The starting design was an antibody Fv set against the protein component of ribonuclease P from Microthrixaceae.

Target: MPSSQGSRPPVGLTWRLTGRQAFHSLRRAGRKGHSGPVTVISAPSSAARPRVAFALSRKVGTAVTRNLIRRRLRALMSEAEQQGRLPINDYLIVGAPAITTLSYPQLRDHLSAAVRSANRPRSGVAR

Starting design: VH: QVQLKESGPGLVAPSQSLSITCTVSGFSLTSYGVHWVRQPPGKGLEWLGVIYKSGYTYYNSALMSRLSINRDNSKSQVFLKLNSLQTDDTAIYYCARTDNNGFKGFDYWGQGTLVTVSA VL: DIQMTQSPASLSASVGETVTITCRASENIYDYLAWYQHKQGKSPQLLVYNADSLAEGVPSRFSGSGSGTQFSLKINSLQPEDFGSYYCQHPNLKSSTFGGGTKLEIK

Backbone model:
Amino acid sequence: MPSSQGSRPPVGLTWRLTGRQAFHSLRRAGRKGHSGPVTVISAPSSAARPRVAFALSRKVGTAVTRNLIRRRLRALMSEAEQQGRLPINDYLIVGAPAITTLSYPQLRDHLSAAVRSANRPRSGVAR
Amino acid sequence: QVQLKESGPGLVAPSQSLSITCTVSGFSLTSYGVHWVRQPPGKGLEWLGVIYKSGYTYYNSALMSRLSINRDNSKSQVFLKLNSLQTDDTAIYYCARTDNNGFKGFDYWGQGTLVTVSA
Amino acid sequence: DIQMTQSPASLSASVGETVTITCRASENIYDYLAWYQHKQGKSPQLLVYNADSLAEGVPSRFSGSGSGTQFSLKINSLQPEDFGSYYCQHPNLKSSTFGGGTKLEIK
Repeated sequence: MPSSQGSRPPVGLTWRLTGRQAFHSLRRAGRKGHSGPVTVISAPSSAARPRVAFALSRKVGTAVTRNLIRRRLRALMSEAEQQGRLPINDYLIVGAPAITTLSYPQLRDHLSAAVRSANRPRSGVAR
Repeated sequence: QVQLKESGPGLVAPSQSLSITCTVSGFSLTSYGVHWVRQPPGKGLEWLGVIYKSGYTYYNSALMSRLSINRDNSKSQVFLKLNSLQTDDTAIYYCARTDNNGFKGFDYWGQGTLVTVSA
Repeated sequence: DIQMTQSPASLSASVGETVTITCRASENIYDYLAWYQHKQGKSPQLLVYNADSLAEGVPSRFSGSGSGTQFSLKINSLQPEDFGSYYCQHPNLKSSTFGGGTKLEIK
């Protein structure tokens, strides 16, 4: 039987992490995870939903190519959120040039692994 | 320090409604989600549902037709309501905290409150 | 819906022994698994999260392992305070699921 949801999460623009200070803070203090050409930087957030930004340099390809990669990454992050498997953090997703060679399933696997690695807490200290 | 405390009616008749209040301190409901879990006598833990800092709720599908979770952020309270009680709803009811990062499990729990459903 | 199958359902052991409790998920949950201790008359206590990360204040004789669909909680050199019930849990944001539990009793 399907689970009851109290309210539908909003879609679209609430996924954007914007602001130069937020980017700077995330790059400086965020935790990193890597898998293949995908790097994810994750930081705790006060937001109600995950927020995502992308860093794809011109070395990745043309603007058309970069926009395609960005759309795929956004779709995969949205999929993870809808499945209840994406921690509610701020994310910066960085792509190396080899990212253009990945199929969609390969991109999903690398992104998922990088996200898990970035969100994995450091070992706890006993109290 | 983080604390949660459940307050419930103790004894309730079948077909009536159960209302339990979880009062929290040491954290804000605008920063953390609260889950409800129960344990019937001699049985295991059963997840009931959650209200996140956003106000979004999710429920155990087996109970969702009878169950609602609400909150009052200004009073630091989360409310569980279970309608159309049956004797097998007898259980210790717990509230527990989770953070926005989601996947560290439930780090703080209330002491639990026993609710007995009996004629 | 993800199902968590925990084994054994009950286990008898003596102080000083090492025991292992297992948990199987019905689908790949990566390392998103927690373990709890629940002693009669007390509230549950988080022991392990992310499959192998010890929660604060938990003795190092507890350890978790596994990924994917197969997970274990190991308790080395049992102490009298370790007897009680143990639960695994997958903390999905939309639907949290507990295993059926393992009752650990003194022999």

Residues are numbered sequentially along each chain; binder residues are marked VH or VL, and unmarked ones belong to the target. All structures and outcomes were computed, with each mutation judged from a predicted interface rather than measured.

VL CDR3 lay along the end of a target helix, where VL Asn92, Leu93 and Lys94 hydrogen-bonded to the backbone of Gln82 to Gly84. VL Glu27 formed a salt bridge with Arg85, VL Asp31 and Asp52 paired with Arg120, and VL Tyr30 and Tyr32 rested against Arg116. VH Phe103 covered Arg85 and Pro87, while VH Tyr56 met the N-terminal tail at Ser7 to Pro9.

## Trial 1: VH position 103

Bearing VH Phe103Leu, the binder was predicted to bind more strongly, and this became the working design. The CDR3 phenylalanine had touched Arg85 and Pro87, whereas leucine kept only Arg85. Nearby, VL Tyr32 reached Arg85 and VL Leu93 reached Leu86, although VL Asn92 lost its hydrogen bond to Gly84. A smaller hydrophobic side chain may have let its neighbours settle closer to this loop.

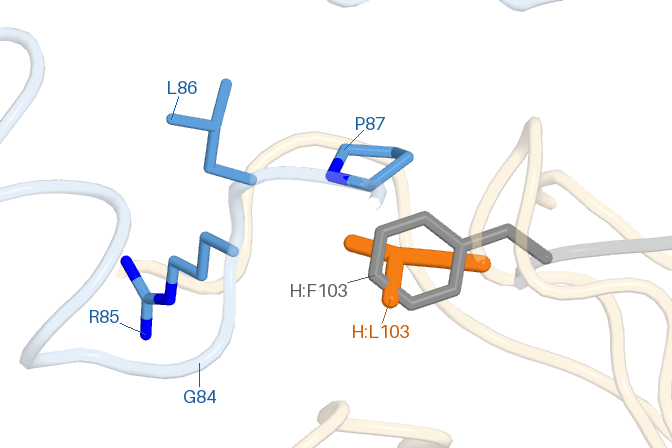
VH Phe103Leu beside Gly84 to Pro87, with the old side chain gray, the new one orange and target residues blue. The close-ups each come from a single predicted structure, whose polar contacts are dashed; only those that persist from model to model count as bonds in the text.

## Trial 2: VL positions 92 and 93

VL Asn92Gly + Leu93Phe strongly disfavored binding in the prediction and was dropped. Asparagine had hydrogen-bonded to the Gln83 backbone, and leucine had lain against Gly84 and Leu86. The variant could not be placed reliably, so its contacts were unknown. Removing a polar side chain and adding a bulky ring could each have upset this close fit.

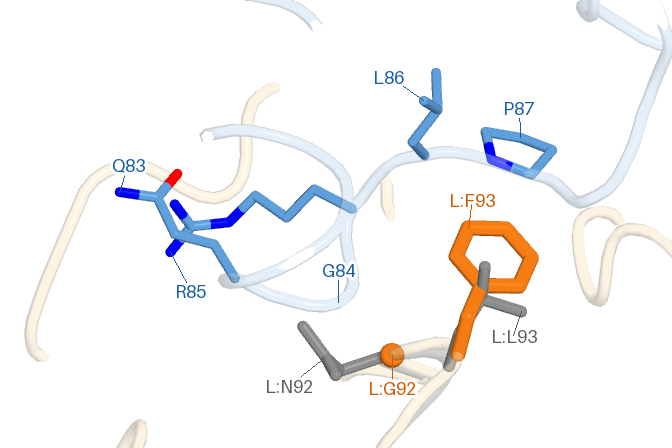
VL Asn92Gly + Leu93Phe near Gln83 to Pro87.

## Trial 3: VH position 100 and VL position 93

Carrying VH Asn100Gly + VL Leu93Ala, the binder was expected to attach less firmly, so neither mutation was kept. VH position 100 only grazed the target before and after. VL Ala93 preserved the backbone hydrogen bond with Gly84 but fell short of Leu86, and VL Tyr32 left Arg85. Lost hydrophobic contact or a more flexible VH CDR3 could have been responsible.

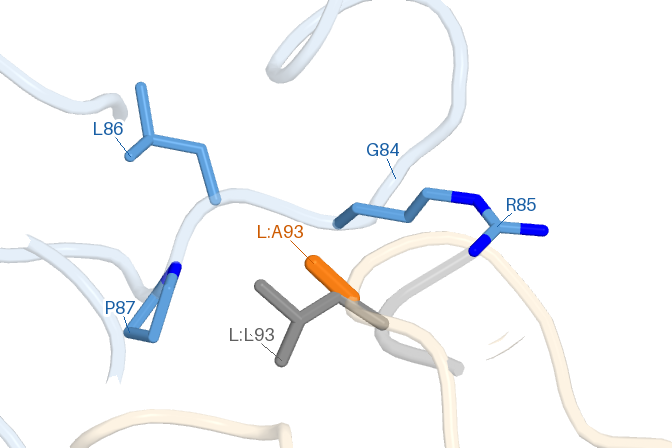
VL Leu93Ala beside Gly84 to Pro87.

## Trial 4: VL position 52

The VL Asp52Tyr variant had about the same predicted affinity as the working design, which stayed in place. This CDR2 aspartate had formed a salt bridge with Arg120, and tyrosine found no lasting partner. The bridge apparently contributed little, as is common when charged groups are exposed to water.

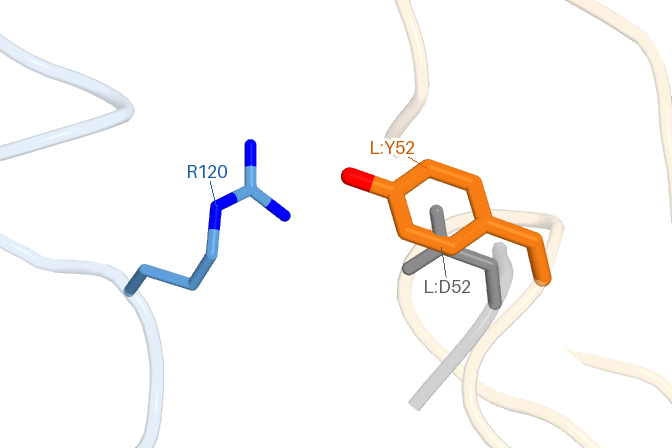
VL Asp52Tyr near Arg120.

## Trial 5: VL positions 29 and 92

With VL Ile29Val + Asn92His, the binder was predicted to bind far less strongly, and the pair was discarded. The CDR1 isoleucine had merely brushed Arg85, while the asparagine had held the Gln83 backbone. No dependable arrangement emerged for the variant. A histidine ring may have fitted poorly against Gly84, but its effect could not be separated from the valine's.

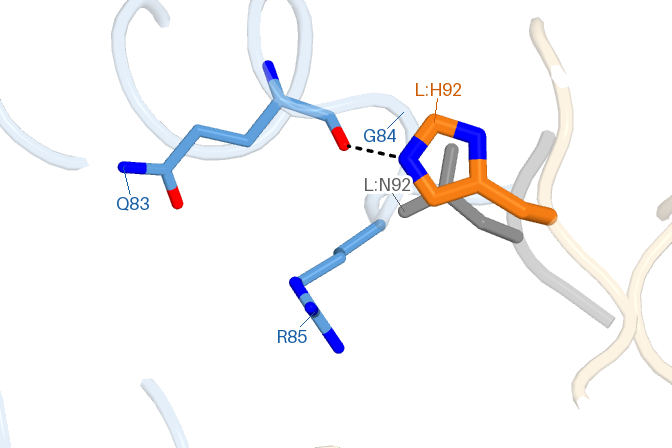
VL Asn92His near Gln83, Gly84 and Arg85.

## Trial 6: VL position 92

VL Asn92Leu disfavored binding in the model and was not retained. Leucine leaned on Arg85, giving up asparagine's hydrogen bond to Gln83 and its contact with Gly84. VL Asn28 also lost its backbone bond to Arg85. Leucine is close to asparagine in size but has no polar side-chain group, which suggested that the amide mattered. A helix end offers free backbone carbonyls for such a donor, and both earlier replacements had also removed it.

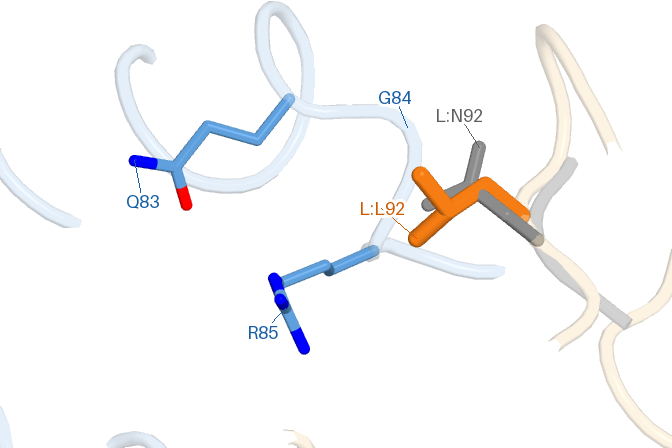
VL Asn92Leu beside Gln83, Gly84 and Arg85.

## Trial 7: VH positions 102 and 104

Carrying VH Gly102Arg + Lys104Val, the binder was predicted to attach more firmly, and both mutations entered the working design. The old CDR3 residues had hardly reached the target. Arginine now lay against Pro121, and valine against Pro121 and Val125, while VH Asn101 gained hydrogen bonds to Ile88 and Asn89. Valine and the aliphatic stem of arginine plausibly suited this nonpolar patch, though neither mutation was tested alone.

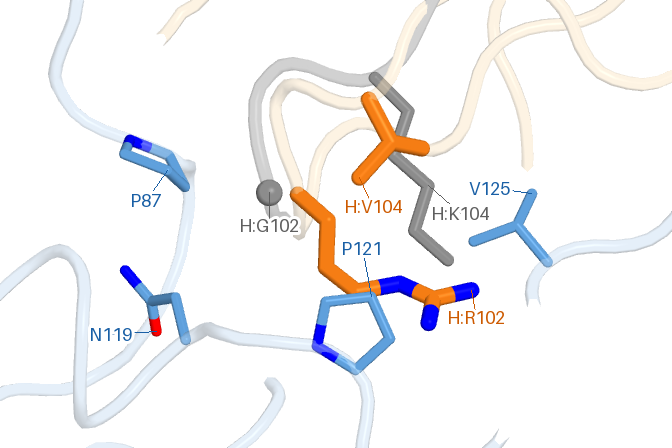
VH Gly102Arg + Lys104Val with Pro87, Asn119, Pro121 and Val125.

## Trial 8: VL position 52

The VL Asp52Gly variant roughly kept the computed affinity of the working design and was not adopted. The salt bridge to Arg120 disappeared, with nothing in its place. Since both a large ring and no side chain were tolerated, this position seemed peripheral.

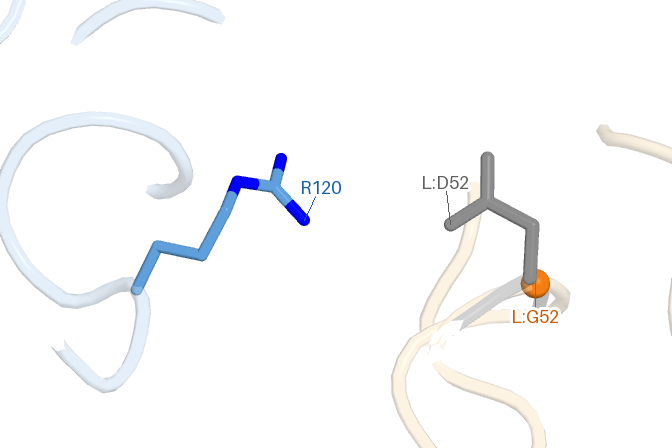
VL Asp52Gly near Arg120.

## Trial 9: VL position 56

Bearing VL Glu56Arg, the binder showed essentially unchanged predicted strength, and glutamate was retained. Arginine kept the backbone hydrogen bond with Val125, added bonds to the Ser123 and Gly124 backbone, and lay along Gly124 and Val125. These residues belong to the C-terminal tail, whose likely mobility may explain why extra contacts brought no clear benefit.

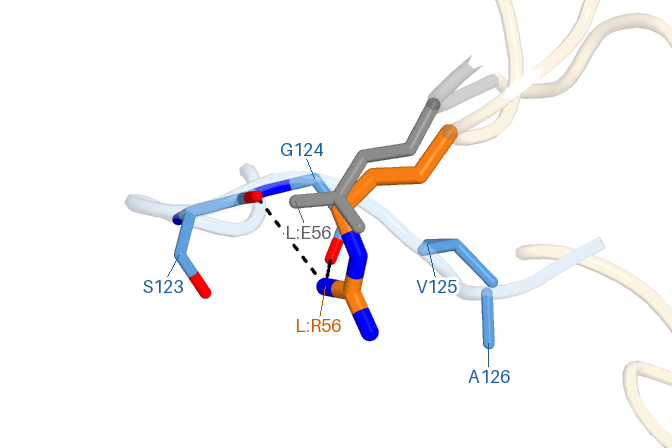
VL Glu56Arg beside Ser123 to Ala126.

## Trial 10: VH position 58

VH Tyr58Trp had a roughly neutral influence on modelled binding and was not carried forward. The CDR2 tyrosine had touched Ser4, whereas tryptophan lay on Arg8 and Pro9, and VH Thr57 gained a hydrogen bond to Ser7. Aromatic rings generally pair well with arginine and proline, but here the larger ring seemed only to exchange one hold on the N-terminal tail for another.

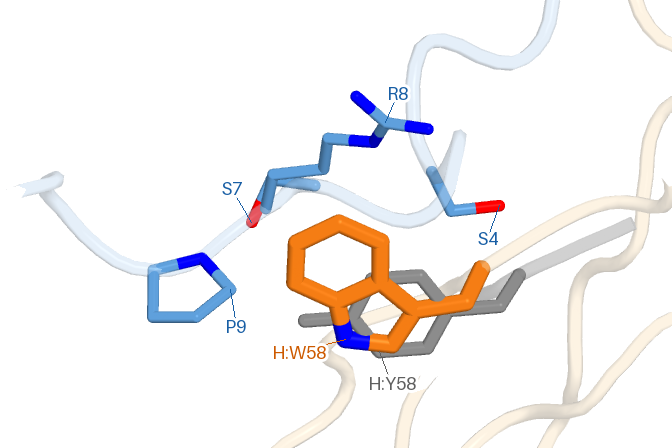
VH Tyr58Trp with Ser4, Ser7, Arg8 and Pro9.

## Trial 11: VH position 101

Carrying VH Asn101Glu, the binder was expected to attach about as firmly as before, leaving the working design unchanged. Asparagine had hydrogen-bonded to Ile88 and Asn89, while glutamate only skimmed Pro87 and Ile88. Either those bonds were dispensable, or gains elsewhere, such as VL Tyr32 returning to Arg85, made up for them.

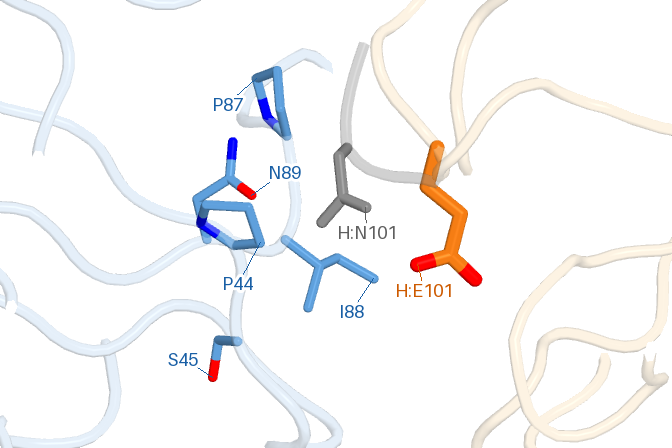
VH Asn101Glu near Pro44, Pro87, Ile88 and Asn89.

## Trial 12: VH position 101 and VL position 31

The VH Asn101Leu + VL Asp31Tyr variant lost a great deal of predicted affinity and was set aside. VH Leu101 touched Pro44 and kept the backbone bond to Asn89, but gave up asparagine's other hydrogen bonds. VL Tyr31 rested on Arg116, where aspartate had formed salt bridges with Arg116 and Arg120. The bridge from VL Glu27 to Arg85 also broke. Because VH position 101 had tolerated glutamate, the lost charge pairing was the likelier cause, although a poorly suited leucine could not be excluded.

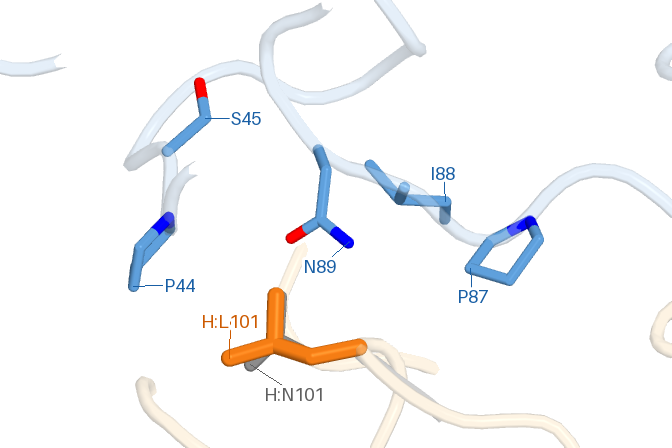
VH Asn101Leu near Pro44, Pro87, Ile88 and Asn89.

## Trial 13: VL position 29

With VL Ile29Thr, the binder was predicted to bind more strongly, and the mutation joined the working design. Isoleucine had only grazed Arg85, and threonine made no stable target contact, so direct contacts did not explain the result. Elsewhere, VL Tyr30 gained contact with Arg85 and VH Arg102 bonded to the Asn119 backbone, though it also approached the like-charged Arg31. VH Lys53 and Ser54 released Ser45 and Ala48. Threonine may have acted indirectly, by adjusting how VL CDR1 sat.

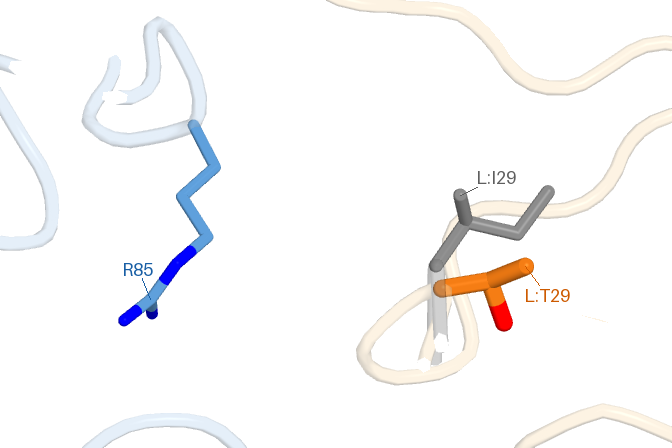
VL Ile29Thr near Arg85.

## Trial 14: VH position 56 and VL position 56

VH Tyr56Leu + VL Glu56Asp made little difference to computed binding, and neither was kept. VH Leu56 abandoned tyrosine's contacts with Ser7 to Pro9. VL Asp56 lay against Val125 and made backbone hydrogen bonds with Val125 and Arg127, where glutamate had by then barely made contact. A loss at one tail may have offset a gain at the other, or both may have mattered little.

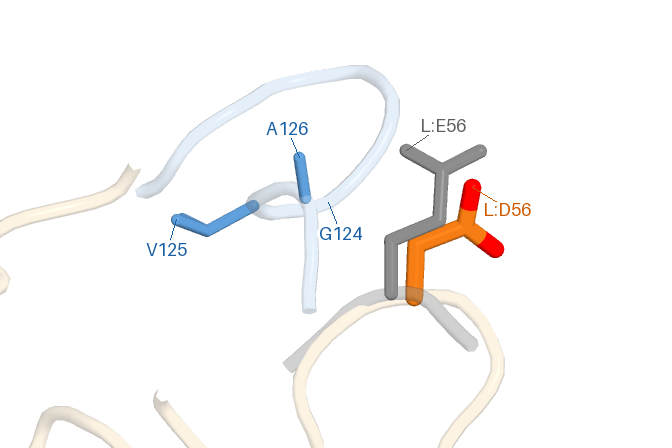
VL Glu56Asp beside Gly124, Val125 and Ala126.

## Trial 15: VL position 30

Carrying VL Tyr30Met, the binder was predicted to attach less firmly, so tyrosine stayed. Its ring had spanned Arg85, Arg108 and Ser112. Methionine kept both arginines and the backbone bond to Arg116 but missed Ser112, and VH Arg102 lost its bond to Asn119. A broad, flat ring probably covered this arginine-lined surface better than a thin, flexible chain.

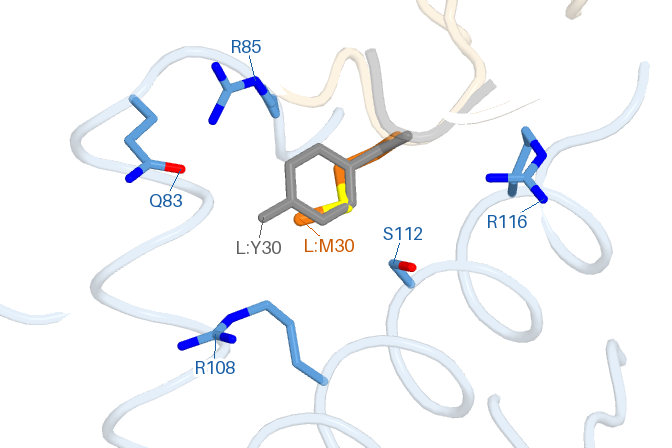
VL Tyr30Met with Arg85, Arg108, Ser112 and Arg116.

## The final design and the target's preferences

The best design came from trial 13 and combined VH Gly102Arg + Phe103Leu + Lys104Val with VL Ile29Thr. It was predicted to bind far better than the starting design, and its interface was modelled with confidence.

Final design: VH: QVQLKESGPGLVAPSQSLSITCTVSGFSLTSYGVHWVRQPPGKGLEWLGVIYKSGYTYYNSALMSRLSINRDNSKSQVFLKLNSLQTDDTAIYYCARTDNNRLVGFDYWGQGTLVTVSA VL: DIQMTQSPASLSASVGETVTITCRASENTYDYLAWYQHKQGKSPQLLVYNADSLAEGVPSRFSGSGSGTQFSLKINSLQPEDFGSYYCQHPNLKSSTFGGGTKLEIK

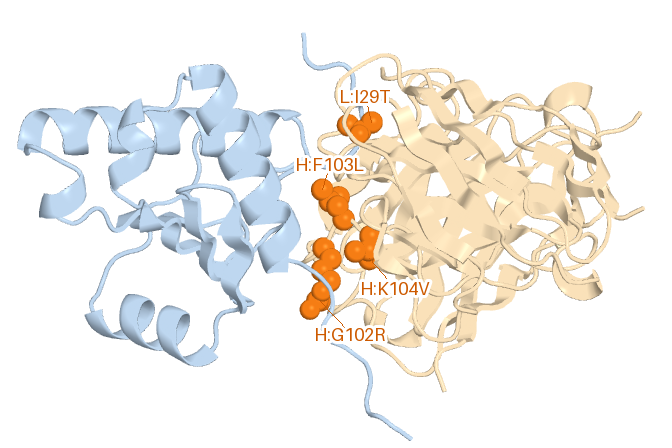
The whole final complex, with the target pale blue, the binder pale orange and side chains that differ from the start as orange spheres.

The predictions favored a binder centred on Gln82 to Pro87 and the stretch from Arg108 to Pro121. At the helix end, they preferred the hydrogen-bonding asparagine at VL 92, with leucine beside it at VL 93. Among the arginines, they favored an aromatic ring at VL 30 and probably an acid at VL 31. In VH CDR3, leucine at 103 was preferred to phenylalanine, and arginine at 102 together with valine at 104 suited the surface around Pro121. Threonine was favored at VL 29, apparently for an indirect reason.

The predictions argued against replacing VL Asn92 or Tyr30 and, less certainly, against changing VL Leu93 or Asp31, which were altered only in pairs. They gave little reason to pursue the salt bridge at VL 52 or further contacts with the target's tails.